# Teaching a Nanobody to Read a Mixed Surface: Helix, Strand and Loop

This site poses a mixed chemical problem. One helix offers acidic side chains beside an exposed tyrosine and small residues, nearby strands bring basic and greasy groups together, and a loop adds more positive charge. A good binder must answer charge with charge and cover the greasy parts without stranding polar groups. The target is a caspase family protein from Nonomuraea fuscirosea, possibly only one domain of it, and the binder is a nanobody. Every structure and outcome here is computed, not measured, so whether any of these designs really binds is unknown.

Target sequence: MSGGRKALIIANDVYENPSLGRLRSPVQDARALARALGDPGIGGFEVRVVHNEPAYQMAGHIEDFFLDAVPGGLLVLHLSCHGVKSESGELFFAARNTRPNRLGSTAVPADFVQRCMRGSRSRSIVLFLDCLPT
Starting binder sequence: QVQLVESGGGLVQAGGSLRLSCAASGFTLSSYHTYWYRQAPGKEREWVAAIFRGTGFTRYADSVKGRFTISRDNAKNTVYLQMNSLKPEDTAVYYCNVERRPTDGSNENYWGQGTQVTVSA

A model of the two together, with the target as the first chain:
């Protein structure tokens, strides 16, 4: 019936850099969302939950999620993490290893996520940003 | 049979260059994210560089950014790490790793045997 309903939930609440404060309840919220989306009577999604990985692994999950989509599928990406803006105003999503003075190598650019979405074969994509600016 | 084989390591003076290769057999390398890691004696393995399977974007650890370049040659089913301006701190065993994590919860992850790089002062 709903073969192609896939969800990726990324929840980052542990950061190596102390300037990135702990977010309240992103893992609890992610688990609750995963249960609702995965329930055959509610969402019927195949759900993967990922948390507290370094930026290069976080980016890899996001790329895999969009590349492995089937045409006609529904994709839900939920990001719960700090959002950090660079000096030029570019938005980055914080990962476990994010250093605000080294965003290019330690965070996931929003432009990267947008490029993954544009490259997907799915026609139906929902992005939830539960991100706190710093 | 899935196999990754690193090569190109050796002894080089500081300031020199080496090119590492990671050749894949039994699968198509461009279907996976490819990472280079390194491990110096007495230290934990650390990530060095990545090339993503879909976008082809590259990412680097701060310690190597500007000196190392990861690239992929799909015709040869091989990923390279071009290492320039080498420092004694770059001395380590370098490992090639490929990974893909489909939504169905599986994780496809393979490692090479490693190749030694030694940088003398």
């Amino acid at each position: 019936m709903s073969g192609g309903r896939k969800a990726l939930i990324i929840a980052n609440d542990v950061y190596e850099n102390p300037s990135l404060g702990r977010l309240r309840s992103p893992v609890q919220d992610a688990r609750a969302l995963a249960r609702a989306l995965g329930d055959p009577g509610i969402g019927g999604f195949e759900v993967r939950v990922v948390h507290n990985e370094p930026a290069y692994q976080m980016a890899g999950h996001i790329e895999d999620f969009f590349l492995d989509a089937v045409p006609g599928g529904l994709l839900v990406l939920h990001l719960s993490c700090h959002g950090v803006k660079s000096e030029s105003g570019e938005l980055f999503f914080a990962a476990r290893n994010t250093r605000p003075n080294r965003l290019g190598s330690t965070a996931v650019p929003a432009d990267f996520v947008q490029r993954c979405m544009r490259g997907s074969r799915s026609r139906s994509i929902v992005l939830f940003l539960d991100c706190l600016p710093t | 049979q899935v196999q990754l084989v690193e090569s190109g390591g050796g002894l080089v003076q500081a300031g020199g260059s080496l090119r590492l290769s990671c050749a894949a057999s039994g699968f198509t390398l461009s279907s996976y994210h490819t990472y280079w890691y390194r491990q110096a004696p007495g230290k934990e393995r650390e990530w060095v560089a990545a090339i993503f399977r879909g976008t082809g974007f590259t990412r680097y650890a701060d310690s190597v950014k500007g000196r190392f370049t990861i690239s992929r040659d799909n015709a040869k089913n091989t990923v390279y790490l071009q290492m320039n301006s080498l420092k004694p701190e770059d001395t380590a065993v370098y490992y090639c790793n490929v990974e893909r994590r489909p939504t169905d919860g599986s994780n496809e992850n393979y490692w090479g045997q490693g190749t030694q790089v030694t940088v003398s002062a």

Residues are numbered sequentially along each chain, so binder numbers may differ from standard antibody schemes. In the starting model, binder R53 (CDR2) forms salt bridges with target D64 and D68, while R101 (CDR3) pairs with target E53. Binder F52 packs on target A59, G60, E63 and F112, F57 packs on F112 and R115, and Y35 (CDR1) packs on Y56. Binder T103, in CDR3, rests on target K6 and E46.

## The acidic helix and the CDR3 tip

So here's the deal with the R53->K, T103->W variant: it is predicted to bind the target better. K53 keeps the salt bridges to target D64 and D68 but loses R53's backbone hydrogen bond to E63 and its packing on L67. W103 spreads from K6 and E46 onto A7, V47, R48 and F65 as well. The larger aromatic surface probably helps, though the pair is not separated. Both changes enter the parent sequence.

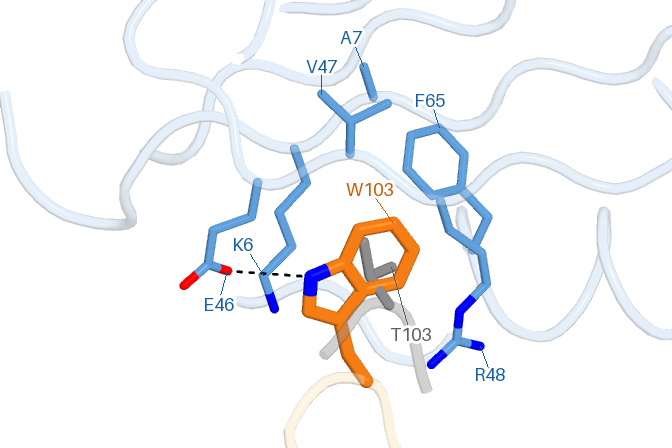
T103->W beside target K6, A7, E46, V47, R48 and F65, with the old side chain gray, the new one orange and the target's residues blue. In every panel, a dashed line is a polar contact in that particular model; the discussion ignores those that don't recur across predictions.

Status of F57->T with R101->T: predicted affinity falls far below that of the parent sequence. In the parent, F57 packs on target F112, while R101 hydrogen-bonds to Q57 and the backbone of G60, packs on H61 and pairs with D64. The variant's model is too uncertain to show what replaces these contacts. Threonine has no charge to offer D64, a plausible part of the loss, but the two changes cannot be told apart. The parent stays.

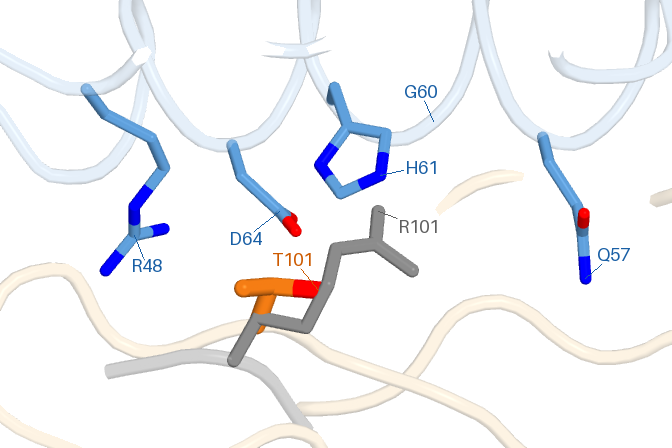
R101->T beside target R48, Q57, G60, H61 and D64.

Scored: E99->D with W103->T. Verdict: a large predicted loss. E99 makes only slight contact with target Q57, whereas W103 covers the strand patch from K6 to R48 and reaches F65. No reliable placement emerges for the variant, so its contacts cannot be read. Losing the broad indole surface is the likelier problem, but E99->D comes along with it. The parent is unchanged.

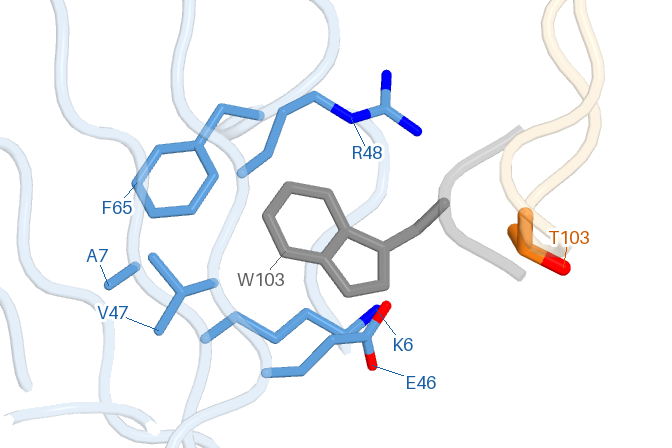
W103->T beside target K6, A7, E46, V47, R48 and F65.

## The aromatic edge of CDR1 and CDR2

According to the structural model, Y35->N with F57->L decreases binding to the target. L57 still packs on target F112 and adds R115, but N35 has little hold on Y56, where Y35 packed. Elsewhere, R101 swaps its salt bridge with D64 for a backbone hydrogen bond to the same residue, and D104 gains a salt bridge with K6. A small polar side chain probably covers Y56 poorly, though F57->L may contribute. Neither change is kept.

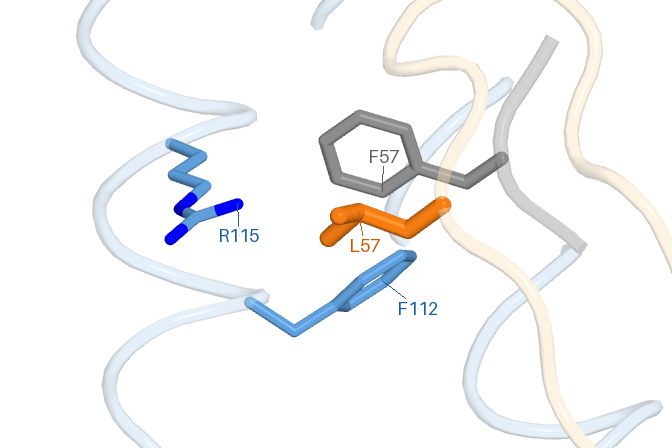
F57->L beside target F112 and R115.

If the binder undergoes F57->P and R59->S, its complex with the target is predicted to form far less readily. P57 loses the packing on target F112 and only grazes E63. Neither R59 nor S59 holds a steady contact in this comparison. Nearby, G54 and T55 lose their hydrogen bonds to E63, while H33 gains one to the backbone of G60 and K53 packs on D64. Proline's rigidity may disturb the CDR2 loop, but the pairing leaves that unproven. The parent stands.

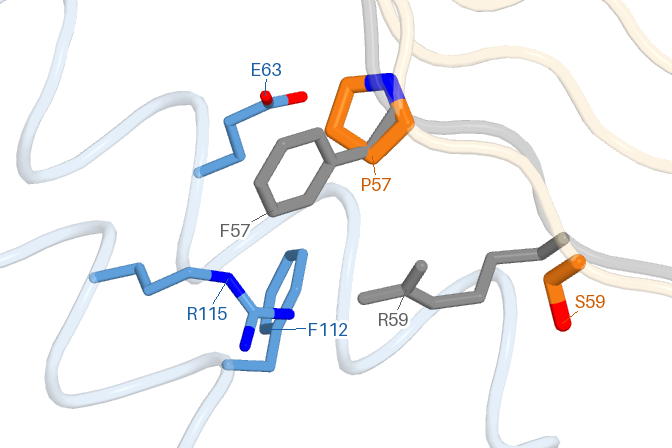
R59->S and F57->P beside target E63, F112 and R115.

So here's the deal with the Y35->Q, R101->S variant: it is predicted to bind the target much worse. Q35 still packs on target Y56. S101 packs on D64 and hydrogen-bonds to D68, but gives up the salt bridge with D64 and the contacts with Q57, G60 and H61. Replacing a charged side chain with a short neutral one plausibly weakens the grip on this acidic helix, although Y35->Q may share the blame. The parent is retained.

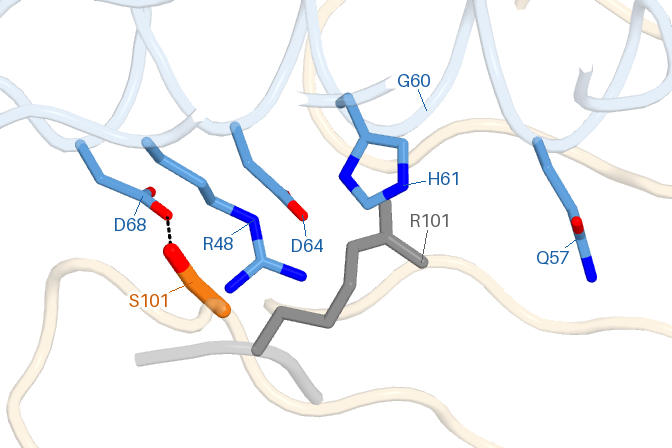
R101->S beside target R48, Q57, G60, H61, D64 and D68.

## Charge and bulk in CDR3

Status of Y35->H with W103->L: predicted affinity is about level with the parent sequence. H35 still packs on target Y56. L103 stays on K6, E46, R48 and F65 but leaves A7 and V47. Y37 loses its hydrogen bond to Y56, and R101 shifts its salt bridge from D64 to E53. Leucine is smaller than tryptophan but still greasy, which may be why so much of the patch stays covered. Being no better, the variant is not carried forward.

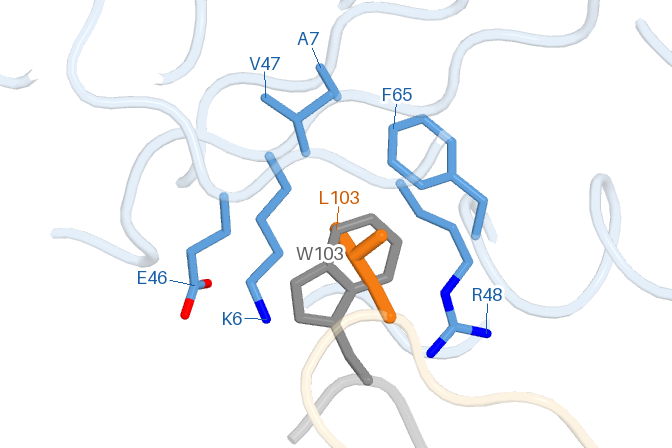
W103->L beside target K6, A7, E46, V47, R48 and F65.

Scored: R101->E with W103->N. Verdict: a large predicted loss. The parent's R101 faces target D64 with a matching charge, and its W103 blankets the strand patch. The variant yields no dependable binding arrangement, so nothing can be read from new contacts. Glutamate would bring negative charge towards an acidic helix, a likely source of repulsion, while asparagine offers little greasy surface. Which matters more is unresolved. The parent stays.

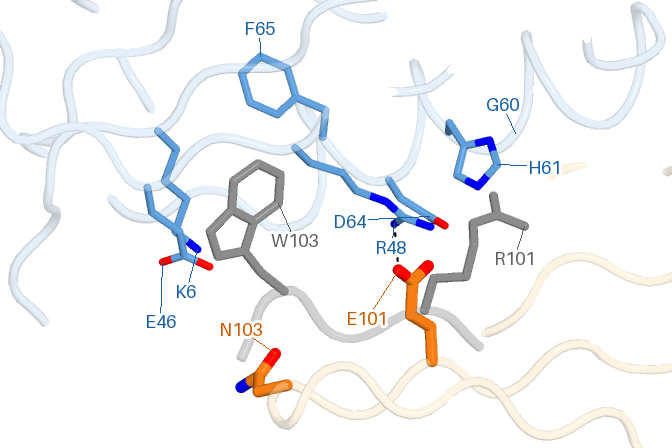
R101->E and W103->N beside target K6, E46, R48, G60, H61, D64 and F65.

## The CDR2 pocket and its neighbors

According to the structural model, F52->Q decreases binding to the target. F52 packs on target A59, G60, E63 and F112. Q52 gives up that packing for a side-chain hydrogen bond to the backbone of Y56. T55 picks up packing on F112, and R101 exchanges its D64 salt bridge for one with E53. This change stands alone, so the loss belongs to it: one polar bond probably does not repay the lost greasy contact. The parent keeps F52.

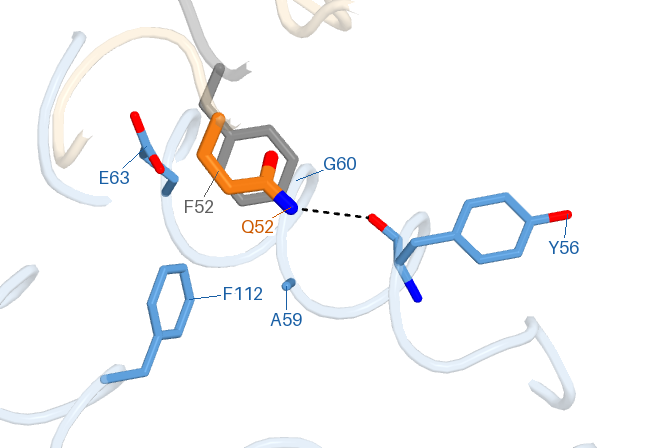
F52->Q beside target Y56, A59, G60, E63 and F112.

If the binder undergoes Y35->F and F52->R, its complex with the target is predicted to form far less readily. Y35 packs on target Y56 and F52 fills the greasy spot by A59 and F112. The model gives no trustworthy pose for the variant, so the contacts cannot explain the drop. A charged arginine is probably a poor fit for that greasy spot, but Y35->F is not tested separately. The parent is unchanged.

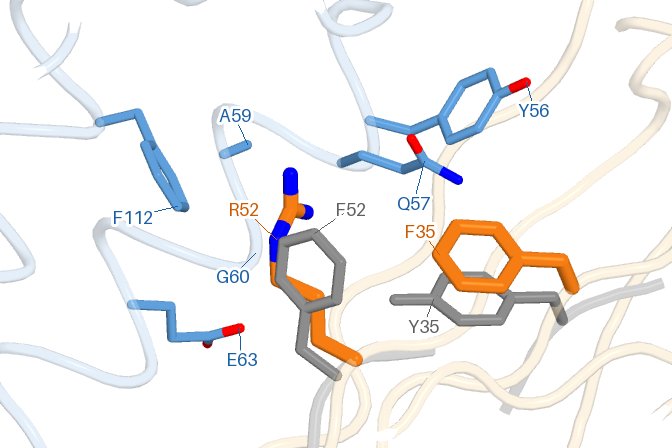
F52->R and Y35->F beside target Y56, Q57, A59, G60, E63 and F112.

So here's the deal with the F57->S, W103->T variant: it is predicted to bind the target much worse. F57 packs on target F112, and W103 covers K6, A7, E46, V47, R48 and F65. Again the model settles on no clear arrangement. Both changes swap a large aromatic for a small polar side chain, so lost greasy surface is a reasonable suspect, without a way to divide it between them. Neither enters the parent.

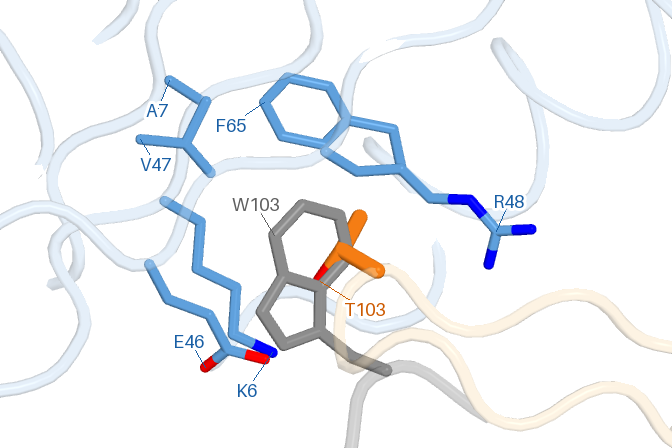
W103->T beside target K6, A7, E46, V47, R48 and F65.

Status of F52->L with P102->W: predicted affinity improves over the parent sequence. L52 keeps all four of F52's target contacts: A59, G60, E63 and F112. W102 finds no steady contact, and P102's backbone hydrogen bond to R48 disappears. Around them, A50 packs on Y56, T55 on F112 and F57 on A59, while D62 loses its salt bridge with R102. Leucine's greasy side chain may suit the pocket, but the contacts do not show what W102 contributes. Both changes join the parent.

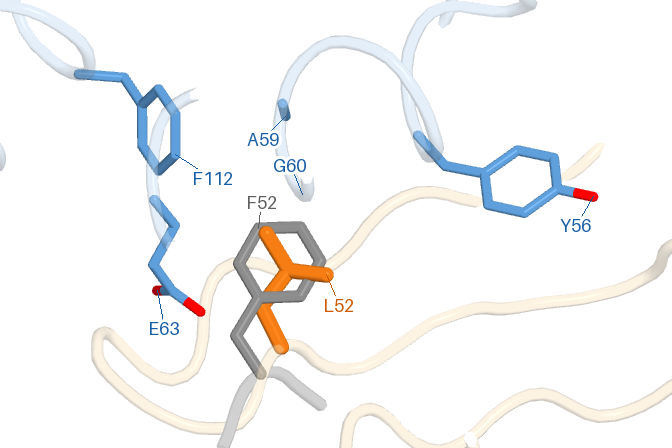
F52->L beside target Y56, A59, G60, E63 and F112.

## The Y56 face and the loop beyond it

Scored: Y35->A with D104->S. Verdict: a large predicted loss. A35 hardly reaches target Y56, where Y35 packed. S104 brushes R48 much as D104 did, and W103 gains contact with A7. Alanine is probably too small to cover Y56, but the modest shift in contacts does not fully account for so large a drop, and D104->S also removes a negative charge near R48. The parent stays.

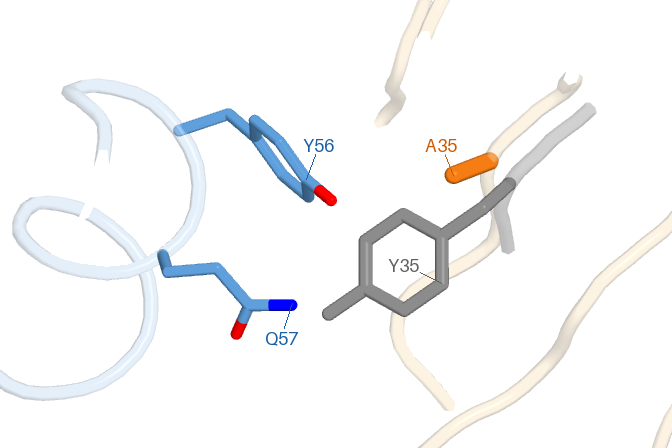
Y35->A beside target Y56 and Q57.

According to the structural model, R59->Y increases binding to the target. In the current parent, R59 packs on target Y56 and S105, and its side chain hydrogen-bonds to the backbone of G104 and A107. Y59 keeps the bond to A107, gives up the one to G104, and packs on A55, Y56, A59 and S105. F57 loses its touch on A59. With no other change present, the gain belongs to Y59, probably because its aromatic ring suits this small, greasy surface. It joins the parent.

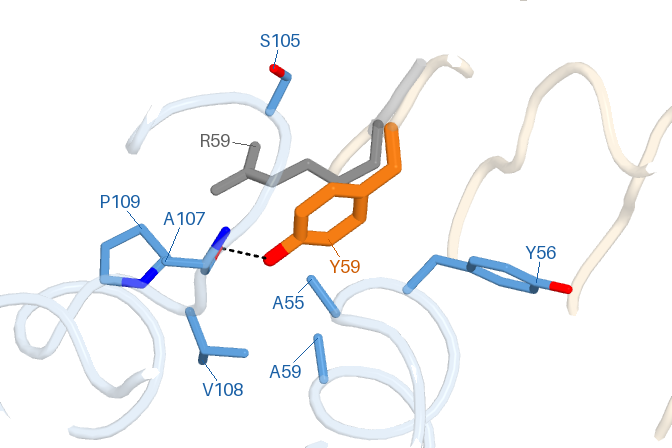
R59->Y beside target A55, Y56, A59, S105, A107, V108 and P109.

If the binder undergoes Y35->M, its complex with the target is predicted to form about as readily. M35 still packs on target Y56, and no other contact shifts. This change is alone, so it suggests that a long, greasy side chain can stand in for the aromatic ring here. With no gain to carry forward, the parent keeps Y35.

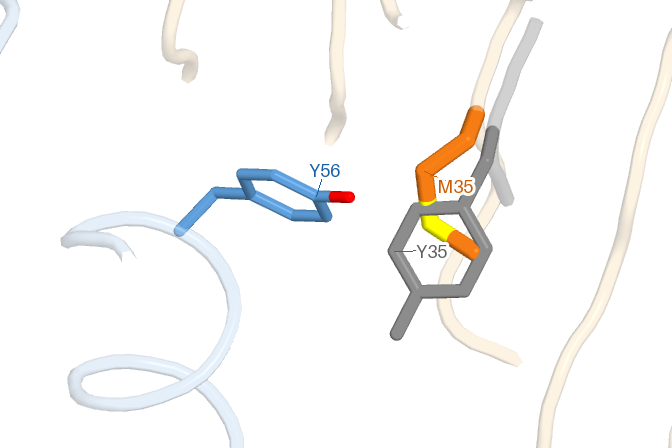
Y35->M beside target Y56.

So here's the deal with the Y59->R, D104->P variant: it is predicted to bind the target much worse. R59 recovers the hydrogen bond to the backbone of target G104 and packs on S105 and P109, but leaves A55, Y56 and A59. P104 forms a backbone hydrogen bond to R48. Since R59->Y alone brought a plain gain, undoing it should cost something. D104->P, which removes a negative charge near R48, may add to the loss. The parent is retained.

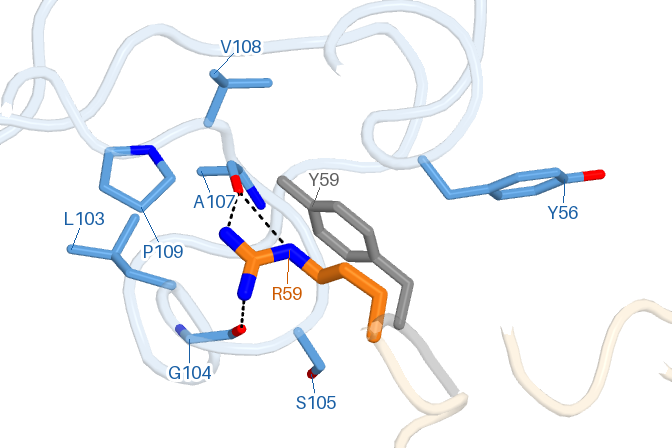
Y59->R beside target Y56, L103, G104, S105, A107, V108 and P109.

Status of Y59->R with W103->T: predicted affinity falls far below that of the parent sequence. R59 makes the same exchange as before. T103 barely meets target K6 and E46, losing W103's broad packing, its side-chain hydrogen bond to E46 and its backbone hydrogen bond to R48. F57 regains A59. Two aromatic surfaces vanish together, which plausibly explains the size of the drop, though not each one's share. The parent stands.

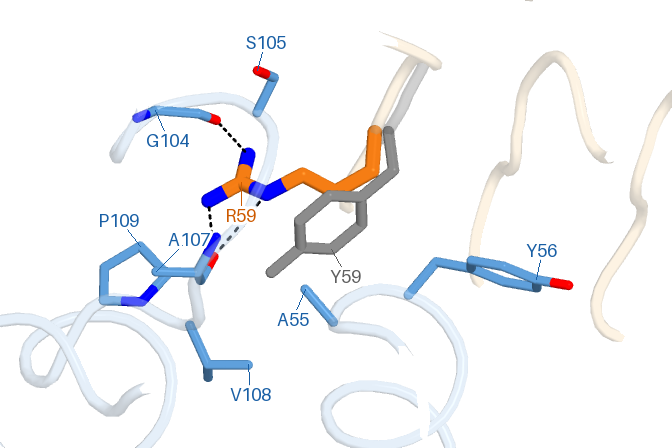
Y59->R beside target A55, Y56, G104, S105, A107, V108 and P109.

The overall best is therefore the parent carrying F52->L, R53->K, R59->Y, P102->W and T103->W. It is predicted to bind far better than the starting sequence.

Final binder sequence: QVQLVESGGGLVQAGGSLRLSCAASGFTLSSYHTYWYRQAPGKEREWVAAILKGTGFTYYADSVKGRFTISRDNAKNTVYLQMNSLKPEDTAVYYCNVERRWWDGSNENYWGQGTQVTVSA

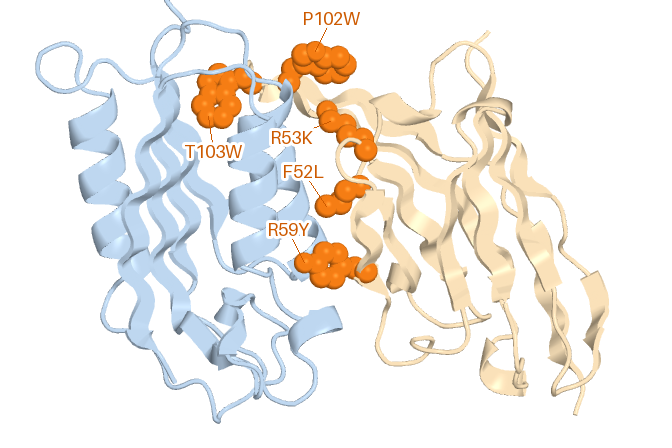
The whole final complex, with the target pale blue, the binder pale orange and the side chains that differ from the start shown as orange spheres.

## What this target wants from a binder

The predictions favor a greasy side chain at binder position 52, against target A59 and F112. Leucine sits in the best design, and glutamine alone is a predicted loss. At 59, tyrosine is the best-supported choice, because its gain is isolated.

At 103, they favor broad greasy bulk over the K6 to R48 strand and F65. Tryptophan is in the best design, leucine holds level alongside Y35->H, and threonine or asparagine appears only in large losses after tryptophan arrives, always with a second change.

For the acidic helix, positive charge at 53 and 101 matches D64, with K53 also reaching D68. Every replacement of R101 accompanies a large loss, but never alone. At 57, phenylalanine is the cautious choice, since every alternative tried falls in a losing pair. Position 35 is more forgiving: methionine holds level, while asparagine and alanine lose contact with Y56 in losing pairs.

What to avoid, then, is polar or charged replacement in the greasy pocket, small side chains where broad cover is needed, and negative charge facing the acidic helix. D104 also deserves caution, as both changes there accompany large losses. The role of W102 remains open.